A nanobody against a Pseudomonas aeruginosa fimbrial protein

The target was a fimbrial protein from Pseudomonas aeruginosa, possibly a single domain of it, and the binder was a 124-residue nanobody (VHH). Structures and outcomes were all computed, not measured, with the effect of each substitution inferred from how a predictive model rated the interface.

Target sequence: MEGYNLRATLEHNAFFTTCSTQKSTIDVNMGRPTAYDIKRGAVPDHGFSLDVVCEGLNPSIKPPVKVYFEGNSIQDGLLNLTGRGEAGVAQGVGISLTSSKGAALPFTQARALPLDWLASGAGTEMYRFVGSARYVATGGKITAGKADSILTYILEYN

Starting nanobody: QVKLEESGGGLVQAGGSLRLSCAASERLSDDDLMAWFRQAPGAEREFVAVIFWSGGFTYYADSVKGRFTISRDNAKVTVYLQMNNLKREDTAVYFCAVIPLKYRDGKWGTFTYWGQGTQVTVSS

Predicted complex (target, then binder):
Amino acid sequence: MEGYNLRATLEHNAFFTTCSTQKSTIDVNMGRPTAYDIKRGAVPDHGFSLDVVCEGLNPSIKPPVKVYFEGNSIQDGLLNLTGRGEAGVAQGVGISLTSSKGAALPFTQARALPLDWLASGAGTEMYRFVGSARYVATGGKITAGKADSILTYILEYN
Amino acid sequence: QVKLEESGGGLVQAGGSLRLSCAASERLSDDDLMAWFRQAPGAEREFVAVIFWSGGFTYYADSVKGRFTISRDNAKVTVYLQMNNLKREDTAVYFCAVIPLKYRDGKWGTFTYWGQGTQVTVSS
């Protein structure tokens, strides 16, 4: 059985030791849409979340926790497939990435997006980022093949 | 809409233990969070503990770390809070919450659903 997957992995760039996540890797099962469905936009959105717990924050200072991304991107919100152009990899397809608020996921620190605050306790803050992924046509002929990709998310705070 | 039912509260002497339960009305996914909060009279509601429904990650407020344990029973769709070495300052109404990842209005988002609360009273 072939599947198409987006894997989001955490890398420790500028990460402060006061924050942690549930997992270093989040797997998003993108399903098995046909080229026809992708071309006409009849593919589902696949939700994913990044949940972050931060300790040691000064209650009078609420620094924003933000996220930006790294990956083989065409532009903000549009990710290339792993191995694009290689034999066995689908052509004419990319992955569209948006936040729960409709923003294209940024691939540069300058456009980092804030996480949603969920809860606080004594010295503890909880945050969530919700993203959505879907296959999209990128132009040209769509060919069958592997349609996986990797998205690195980088947390920024202070 | 997820409905939550807490139980297990009551009166206990300082140093004692209680176990709270919170049953959810529908299945939860690995992306869902379940949490306990508490609110003493005249105070703001404060975070106590959280567990990711996948079961791999738990987190506690500093005031309860080492004394309270959050856990889950996947088959019963129930989260528990084991409270040991209870102190007078632990007296509060304890609320269960679920924070699911839900698809609504063409996009994915997060909502918090609250239980009715269960009273815990710690006497000296």
């Amino acid at each position: 059985m072939e599947g198409y997957n987006l894997r989001a992995t955490l890398e420790h760039n500028a990460f402060f030791t006061t924050c942690s996540t549930q997992k270093s890797t989040i797997d998003v099962n993108m399903g098995r849409p046909t080229a026809y469905d992708i071309k006409r936009g009849a593919v589902p959105d696949h939700g994913f979340s990044l949940d972050v717990v931060c300790e040691g924050l000064n209650p009078s200072i609420k620094p924003p926790v933000k996220v930006y991304f790294e990956g083989n991107s065409i532009q903000d919100g549009l990710l290339n497939l792993t191995g694009r152009g290689e034999a066995g990899v689908a052509q004419g397809v990319g992955i569209s990435l948006t936040s729960s608020k409709g923003a294209a996921l940024p691939f540069t620190q300058a456009r980092a997006l804030p996480l949603d605050w969920l809860a606080s306790g004594a010295g503890t803050e909880m945050y969530r980022f919700v993203g959505s992924a879907r296959y999209v046509a990128t132009g040209g002929k769509i060919t069958a093949g592997k349609a996986d990709s990797i998205l690195t998310y980088i947390l920024e705070y202070n | 809409q997820v409905k939550l039912e807490e139980s297990g509260g009551g009166l206990v002497q300082a140093g004692g233990s209680l176990r709270l339960s919170c049953a959810a009305s529908e299945r939860l996914s690995d992306d869902d969070l379940m949490a306990w909060f508490r609110q003493a009279p005249g105070a703001e509601r404060e975070f106590v503990a959280v567990i990711f429904w996948s079961g791999g990650f738990t987190y506690y407020a500093d005031s309860v770390k080492g004394r309270f344990t959050i856990s889950r029973d996947n088959a019963k769709v129930t989260v528990y809070l084991q409270m040991n070495n209870l102190k007078r300052e632990d007296t509060a109404v304890y609320f269960c919450a679920v924070i699911p990842l839900k698809y609504r209005d063409g996009k994915w988002g997060t909502f918090t659903y609250w239980g009715q609360g269960t009273q815990v009273t710690v006497s000296s």

The site lay mostly on β-strands and the loops at their ends. It mixed nonpolar target residues, such as Phe48, Val53, Leu118, Met126 and Val130, with polar and charged ones, such as Gln22, Asp45, Asp51, Glu55 and Arg128. The starting nanobody met this surface with all three CDRs and part of its framework. Residues are numbered sequentially along each chain, not by an antibody scheme. Every substitution was in the nanobody, and each variant was built on and compared with the working design, the best one up to that point.

Variant 1. Leu33Lys + Phe52Leu changed CDR1 and CDR2 together. Both original side chains lay against the target's Asp51, and Phe52 also touched its Gln22. The pair was predicted to weaken binding, and the starting design stayed in place. The complex could not be modelled with confidence, so no new contacts could be read. A lysine beside an aspartate might seem a natural match, but burying a charge where a leucine sat can cost more than the pairing returns. That remained a guess, since neither substitution was tried alone.

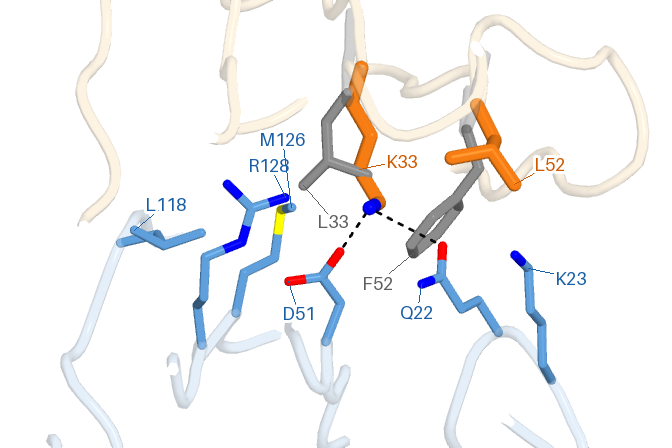
Leu33Lys + Phe52Leu near the target's Gln22, Lys23, Asp51 and Met126, with old side chains in gray, new ones in orange and target residues in blue. Throughout, dashed lines are the polar contacts of just the one model drawn; the text counts only contacts that most of the models share.

Variant 2. Gly109Val added a side chain in CDR3, where the glycine had only grazed the target's Val130. It was predicted to strengthen binding and entered the working design. The valine itself made only light contact with the target's Ser100 and Val130. Elsewhere, the binder's Tyr59 reached Gln22, Ala61 met Gly121 and Asp62 formed a backbone hydrogen bond with Ala122, while the binder's Asp31 and Pro100 lost their backbone bonds to Arg128. A β-branched residue restricts the backbone far more than glycine does, so the gain may have come from a firmer loop and a small resettling of the whole nanobody.

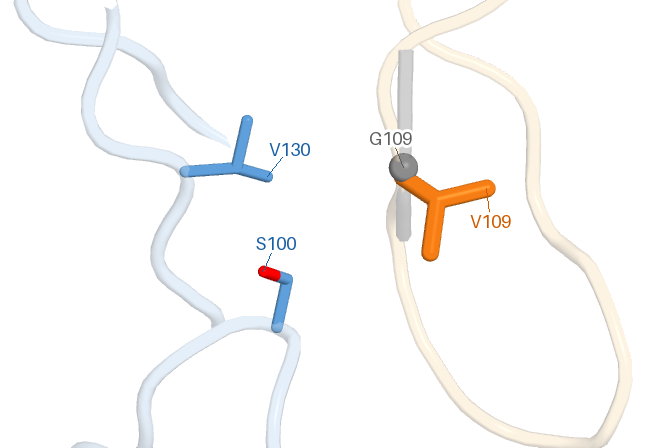
Gly109Val with the target's Ser100 and Val130.

Variant 3. Trp108Met replaced a CDR3 tryptophan that hydrogen-bonded to the backbone of the target's Asp45 and lay along Asp45, His46 and Gly47. Predicted binding weakened sharply, and the substitution was dropped. No reliable pose emerged. Methionine is hydrophobic, but it offers neither a broad, flat ring nor an NH donor, and both probably mattered on a stretch where a glycine leaves the target's backbone exposed.

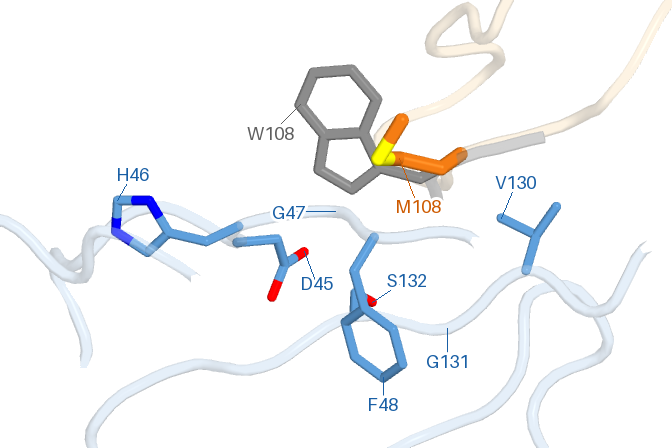
Trp108Met beside the target's Asp45, His46, Gly47 and Val130.

Variant 4. Leu101Trp enlarged a CDR3 residue that nestled against the target's Phe48, Ser49 and Val130. This variant was predicted to bind far more weakly, so the leucine stayed. The model found no dependable placement for the nanobody. The likeliest reading was that leucine already filled the available space, and a rigid indole could not fit without pushing the loop away from the strands.

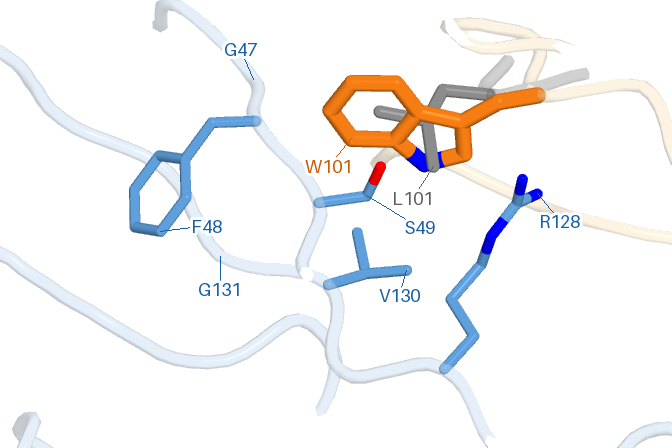
Leu101Trp among the target's Gly47, Phe48, Ser49, Arg128 and Val130.

Variant 5. Phe57Ser + Trp108Tyr altered two aromatic residues: Phe57 in CDR2, which rested on the target's Gln22, and Trp108, which covered Asp45 to Gly47 and bonded to the backbone there. Together they were predicted to weaken binding greatly and were not kept. Again the pose was too uncertain to interpret. Tyrosine has a smaller ring than tryptophan and holds its donor in a different place, which could have been enough, given variant 3. The loss of the Phe57 ring may also have contributed, and the two effects could not be separated.

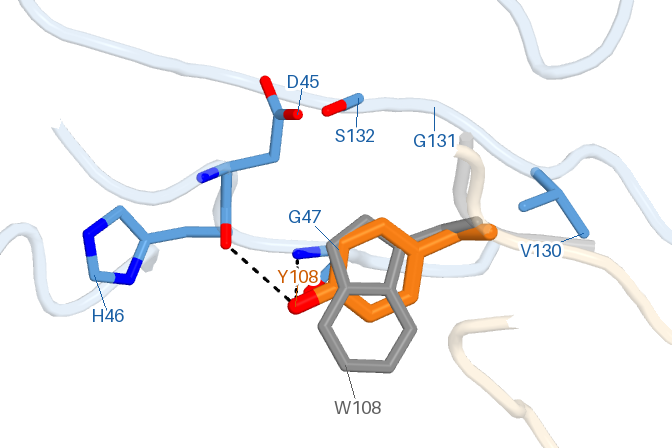
Trp108Tyr with the target's Asp45, His46, Gly47 and Ser132.

Variant 6. Gly106Lys put a positive charge on a CDR3 position that just brushed the target's Asp45. The prediction was for weaker binding, and the glycine was retained. The lysine stayed at the fringe of Asp45 without forming a salt bridge. The binder's Ile99 gained a backbone hydrogen bond to Arg128 and its Thr110 met Val130, so the contacts did not explain the decline. The loop may have needed glycine's flexibility at this point.

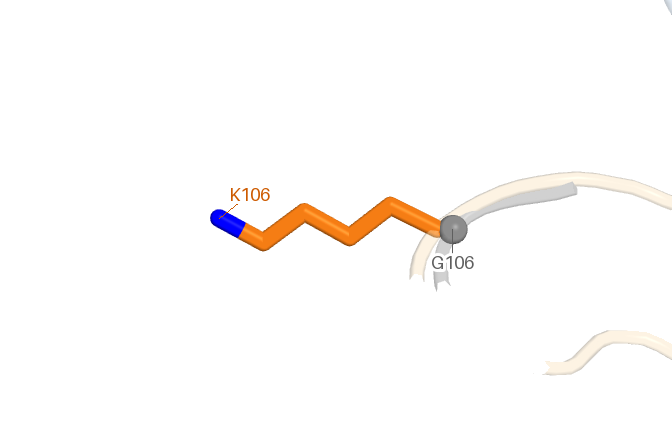
Gly106Lys, with no target residue close enough to be drawn.

Variant 7. Tyr103Arg changed a CDR3 tyrosine that both leaned on the target's Asp45 and hydrogen-bonded to it. Predicted binding was about the same, and the working design kept its tyrosine. The arginine did form a salt bridge with Asp45, and the binder's Ile99 and Leu101 picked up contacts with Arg128 and Gly47, respectively. However, Trp108 lost its hydrogen bond and its packing at Asp45, so the variant appeared to trade one hold on that residue for another.

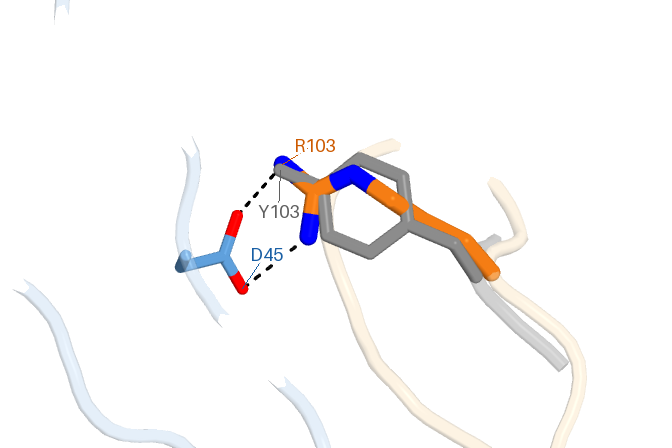
Tyr103Arg next to the target's Asp45.

Variant 8. Thr58Tyr placed a ring in CDR2, where the threonine had made only glancing contact with the target's Gln22. It left predicted binding essentially unchanged and was not adopted. The tyrosine found no lasting partner, while the neighbouring Tyr59 shifted its packing from Gln22 to the target's Glu55. Position 58 probably faced away from the site, where extra bulk had little to offer.

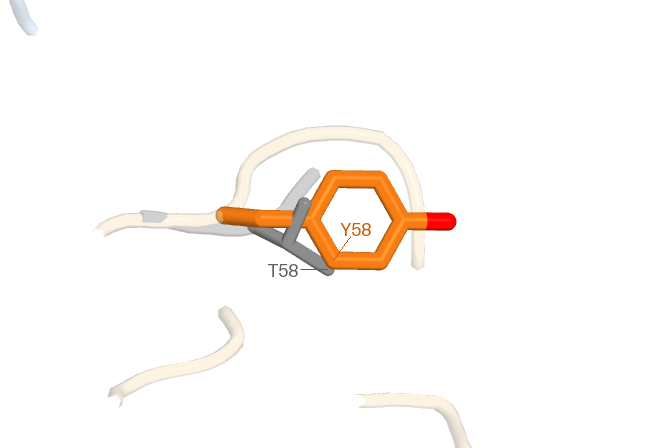
Thr58Tyr, with no target residue near enough to show.

Variant 9. Tyr59Arg replaced the next CDR2 residue, which hydrogen-bonded to the target's Gln22 and lay against Gln22 and Val53. The change was predicted to strengthen binding and was carried forward. The arginine kept the contact with Val53 and hydrogen-bonded to the target's Ser20. The binder's Phe57 now reached Thr21 and Val53, and its Asp62 settled against Ala122 and was no longer close to the like charge of Glu55. Arginine plausibly suited the spot because its long stem could cover the valine while its positive tip sat in a polar, acidic neighbourhood.

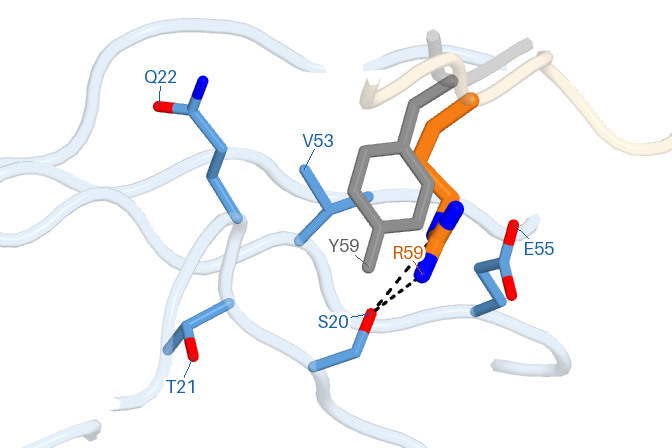
Tyr59Arg with the target's Ser20, Thr21, Gln22, Val53 and Glu55.

Variant 10. Pro100Ala removed a CDR3 proline that by then only skimmed the target's Arg128. Stronger binding was predicted, and the alanine joined the working design. Its backbone hydrogen-bonded to Arg128, taking over from the binder's Ile99, which now rested on the target's Leu118. The binder's Leu101 lost contact with Arg128. Proline had made a similar bond in the starting design, so the benefit probably lay in freeing the backbone to accommodate both the bond and the nonpolar contact.

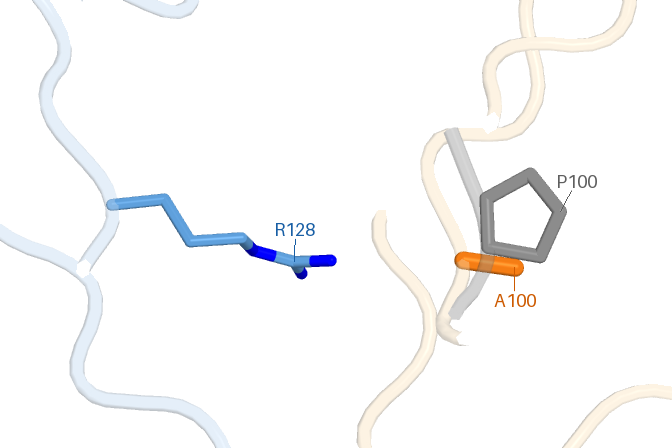
Pro100Ala beside the target's Arg128.

Variant 11. Lys107Arg kept the charge of a CDR3 residue that lightly touched the target's Ser100. It made no appreciable difference to predicted binding, and the working design stood. The arginine hydrogen-bonded to the backbone of Ser100 and lay along Ser100 and Lys101. Meanwhile, the binder's Phe57 slipped off Thr21 and Val53, so a gain at one edge of the interface may have been offset at the other.

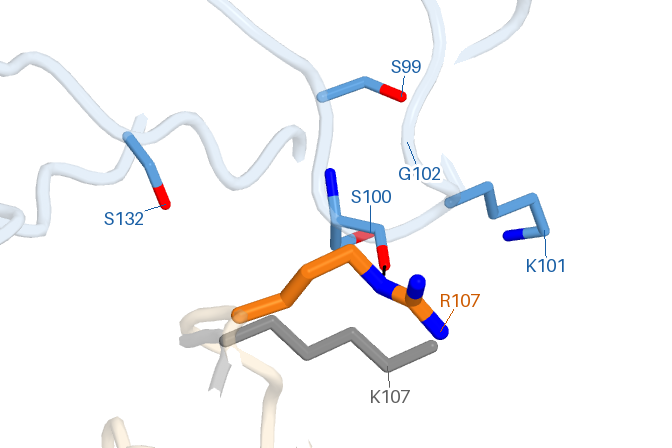
Lys107Arg against the target's Ser99, Ser100, Lys101 and Gly102.

Variant 12. Trp53Gly removed the whole side chain of a CDR2 residue that had no consistent contact with the target. Predicted binding held roughly level, and the substitution was not taken up. The glycine likewise touched nothing steadily, and the only loss was between the binder's Phe57 and the target's Val53. Despite its size, this tryptophan seemed to contribute little to the interface.

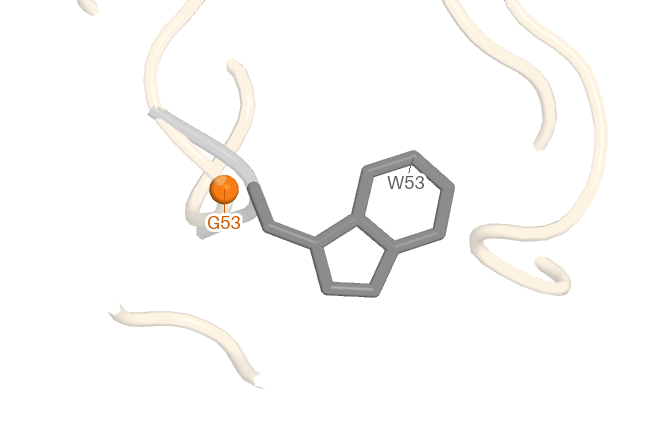
Trp53Gly, with no target residue within drawing distance.

Variant 13. Trp108Leu put a branched aliphatic side chain in place of the indole that covered the target's Asp45, His46 and Gly47 and bonded to the Asp45 backbone. The result was a large predicted weakening of binding, and the tryptophan remained. This time a pose could be read: the leucine sat against Gly47, Phe48 and Val130, leaving Asp45 and His46 behind. The binder's Leu101 lost Phe48 and touched Arg128, its Asp31 lost a salt bridge with Lys23, and its Asp62 left Gly123. As with methionine, hydrophobicity alone apparently could not replace the indole's shape and hydrogen bond.

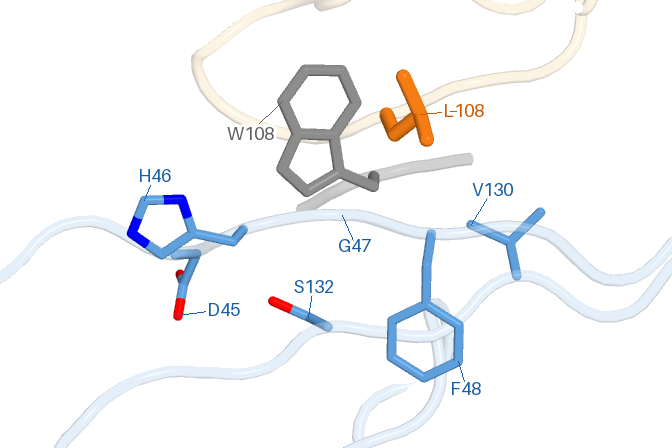
Trp108Leu with the target's Asp45, His46, Gly47, Phe48 and Val130.

Variant 14. Phe52Ser + Lys107Arg shrank the CDR2 residue that lay on the target's Gln22 and Asp51, and revisited the CDR3 lysine at the edge of Ser100. The combination was predicted to strengthen binding, and both substitutions were kept. Ser52 barely reached Gln22. Arg107 bonded to the Ser100 backbone and stretched along the target's loop as far as Gly102, and the binder's Trp108 gained a backbone hydrogen bond to Ser132. Because Lys107Arg alone had been neutral in the same design, the serine seemed to matter, by itself or in concert with the arginine. Taking a bulky nonpolar ring off two polar residues may have let the nanobody seat better.

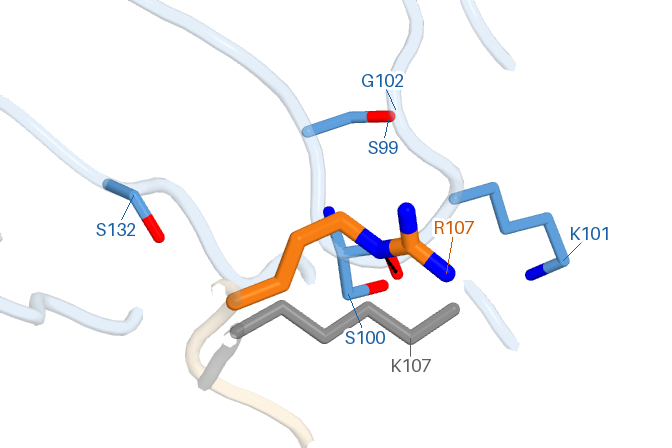
Lys107Arg alongside the target's Ser100, Lys101, Gly102 and Ser132.

Variant 15. Gly55Val + Phe111Tyr changed one residue in CDR2 and one in CDR3, neither of which was in regular contact with the target. Binding was predicted to weaken, and the pair was set aside. Val55 came just within reach of the target's Lys23, and Tyr111 remained uninvolved. The binder's Phe57 lost Val53 and its Asp62 lost its packing against Ala122. The effect looked indirect, and this variant alone could not assign it to either substitution.

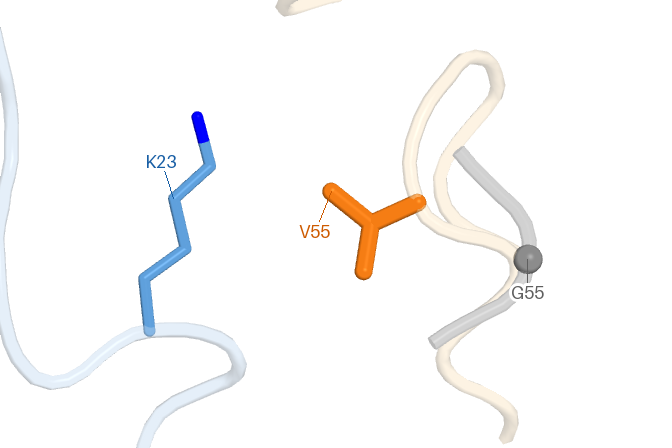
Gly55Val near the target's Lys23.

Variant 16. Gly55Val was tried by itself, again replacing a glycine with no steady partner on the target. It too was predicted to weaken binding and was discarded, which showed that the valine could account for the preceding result. Val55 made no lasting contact, the binder's Trp108 touched Ser132, and Phe57 again lost Val53. That contact had also vanished in neutral variants, so it was not a sufficient explanation. More plausibly, the CDR2 turn needed a backbone conformation that glycine adopts easily and valine does not.

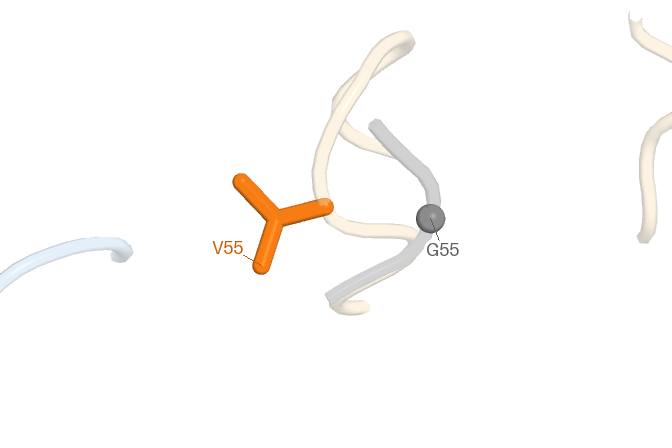
Gly55Val, with the old binder laid onto the new pose and no target residue close enough to be drawn.

Variant 17. Tyr103Lys offered another basic residue in place of the tyrosine that touched and hydrogen-bonded to the target's Asp45. The prediction showed little change in binding, so the tyrosine stayed. The lysine formed a salt bridge with Asp45, and the binder's Trp108 gained a hydrogen bond to that residue but stopped packing against it. The binder's Arg107 also drew back from Ser100 and Gly102. As with arginine here, a probably solvent-exposed ion pair seemed worth no more than what it replaced.

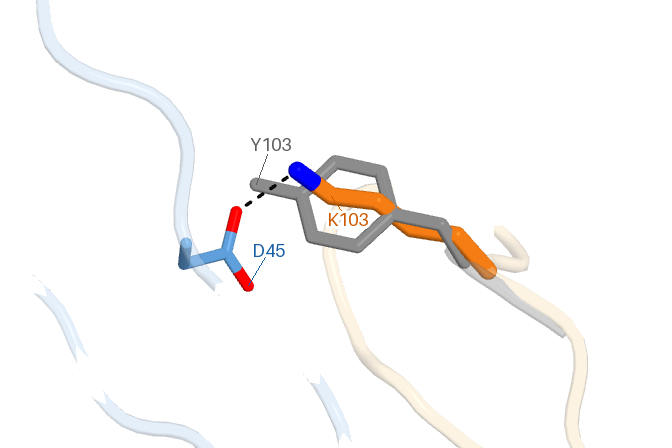
Tyr103Lys next to the target's Asp45.

The best design overall was variant 14, which carried Phe52Ser + Tyr59Arg + Pro100Ala + Lys107Arg + Gly109Val. It was predicted to bind far more strongly than the starting nanobody, and its interface was modelled with confidence.

Final nanobody: QVKLEESGGGLVQAGGSLRLSCAASERLSDDDLMAWFRQAPGAEREFVAVISWSGGFTRYADSVKGRFTISRDNAKVTVYLQMNNLKREDTAVYFCAVIALKYRDGRWVTFTYWGQGTQVTVSS

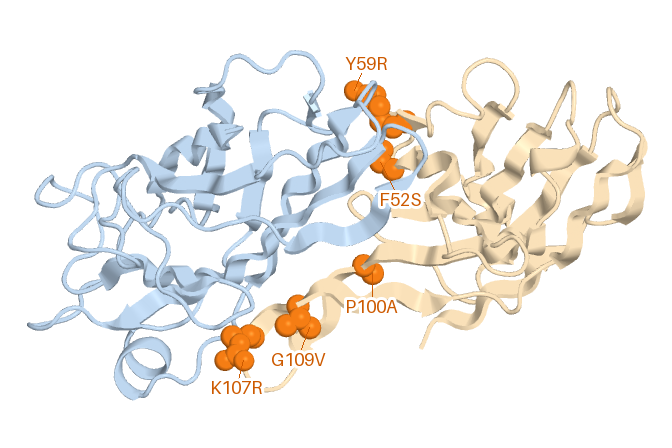
The whole final complex, with the target in pale blue, the binder in pale orange and the side chains that differ from the start as orange spheres.

Against this target, the predictions favored an interface anchored by CDR3, with tryptophan at 108 along the target's Asp45 to Gly47 and leucine at 101 against Phe48 and Val130. Around these anchors they favored valine at 109, alanine at 100 with its backbone bonded to Arg128, and a tyrosine or basic residue at 103 facing Asp45. In CDR2 they favored arginine at 59, which in the final model bonded to Ser20, covered Val53 and formed a salt bridge with Glu55. A small polar residue at 52 was favored in the company of arginine at 107. The binder's Leu33 on Asp51 and Phe57 on Thr21, Gln22 and Val53 were never changed alone, and the framework contacts, including Phe37 and Phe47 along Ala119 to Met126 and Lys65 with Glu55, were untested, so keeping them was the cautious choice. The predictions argued against replacing Trp108, enlarging Leu101 to tryptophan, or putting valine at Gly55 or lysine at Gly106, and they showed no benefit from extra positive charge aimed at Asp45.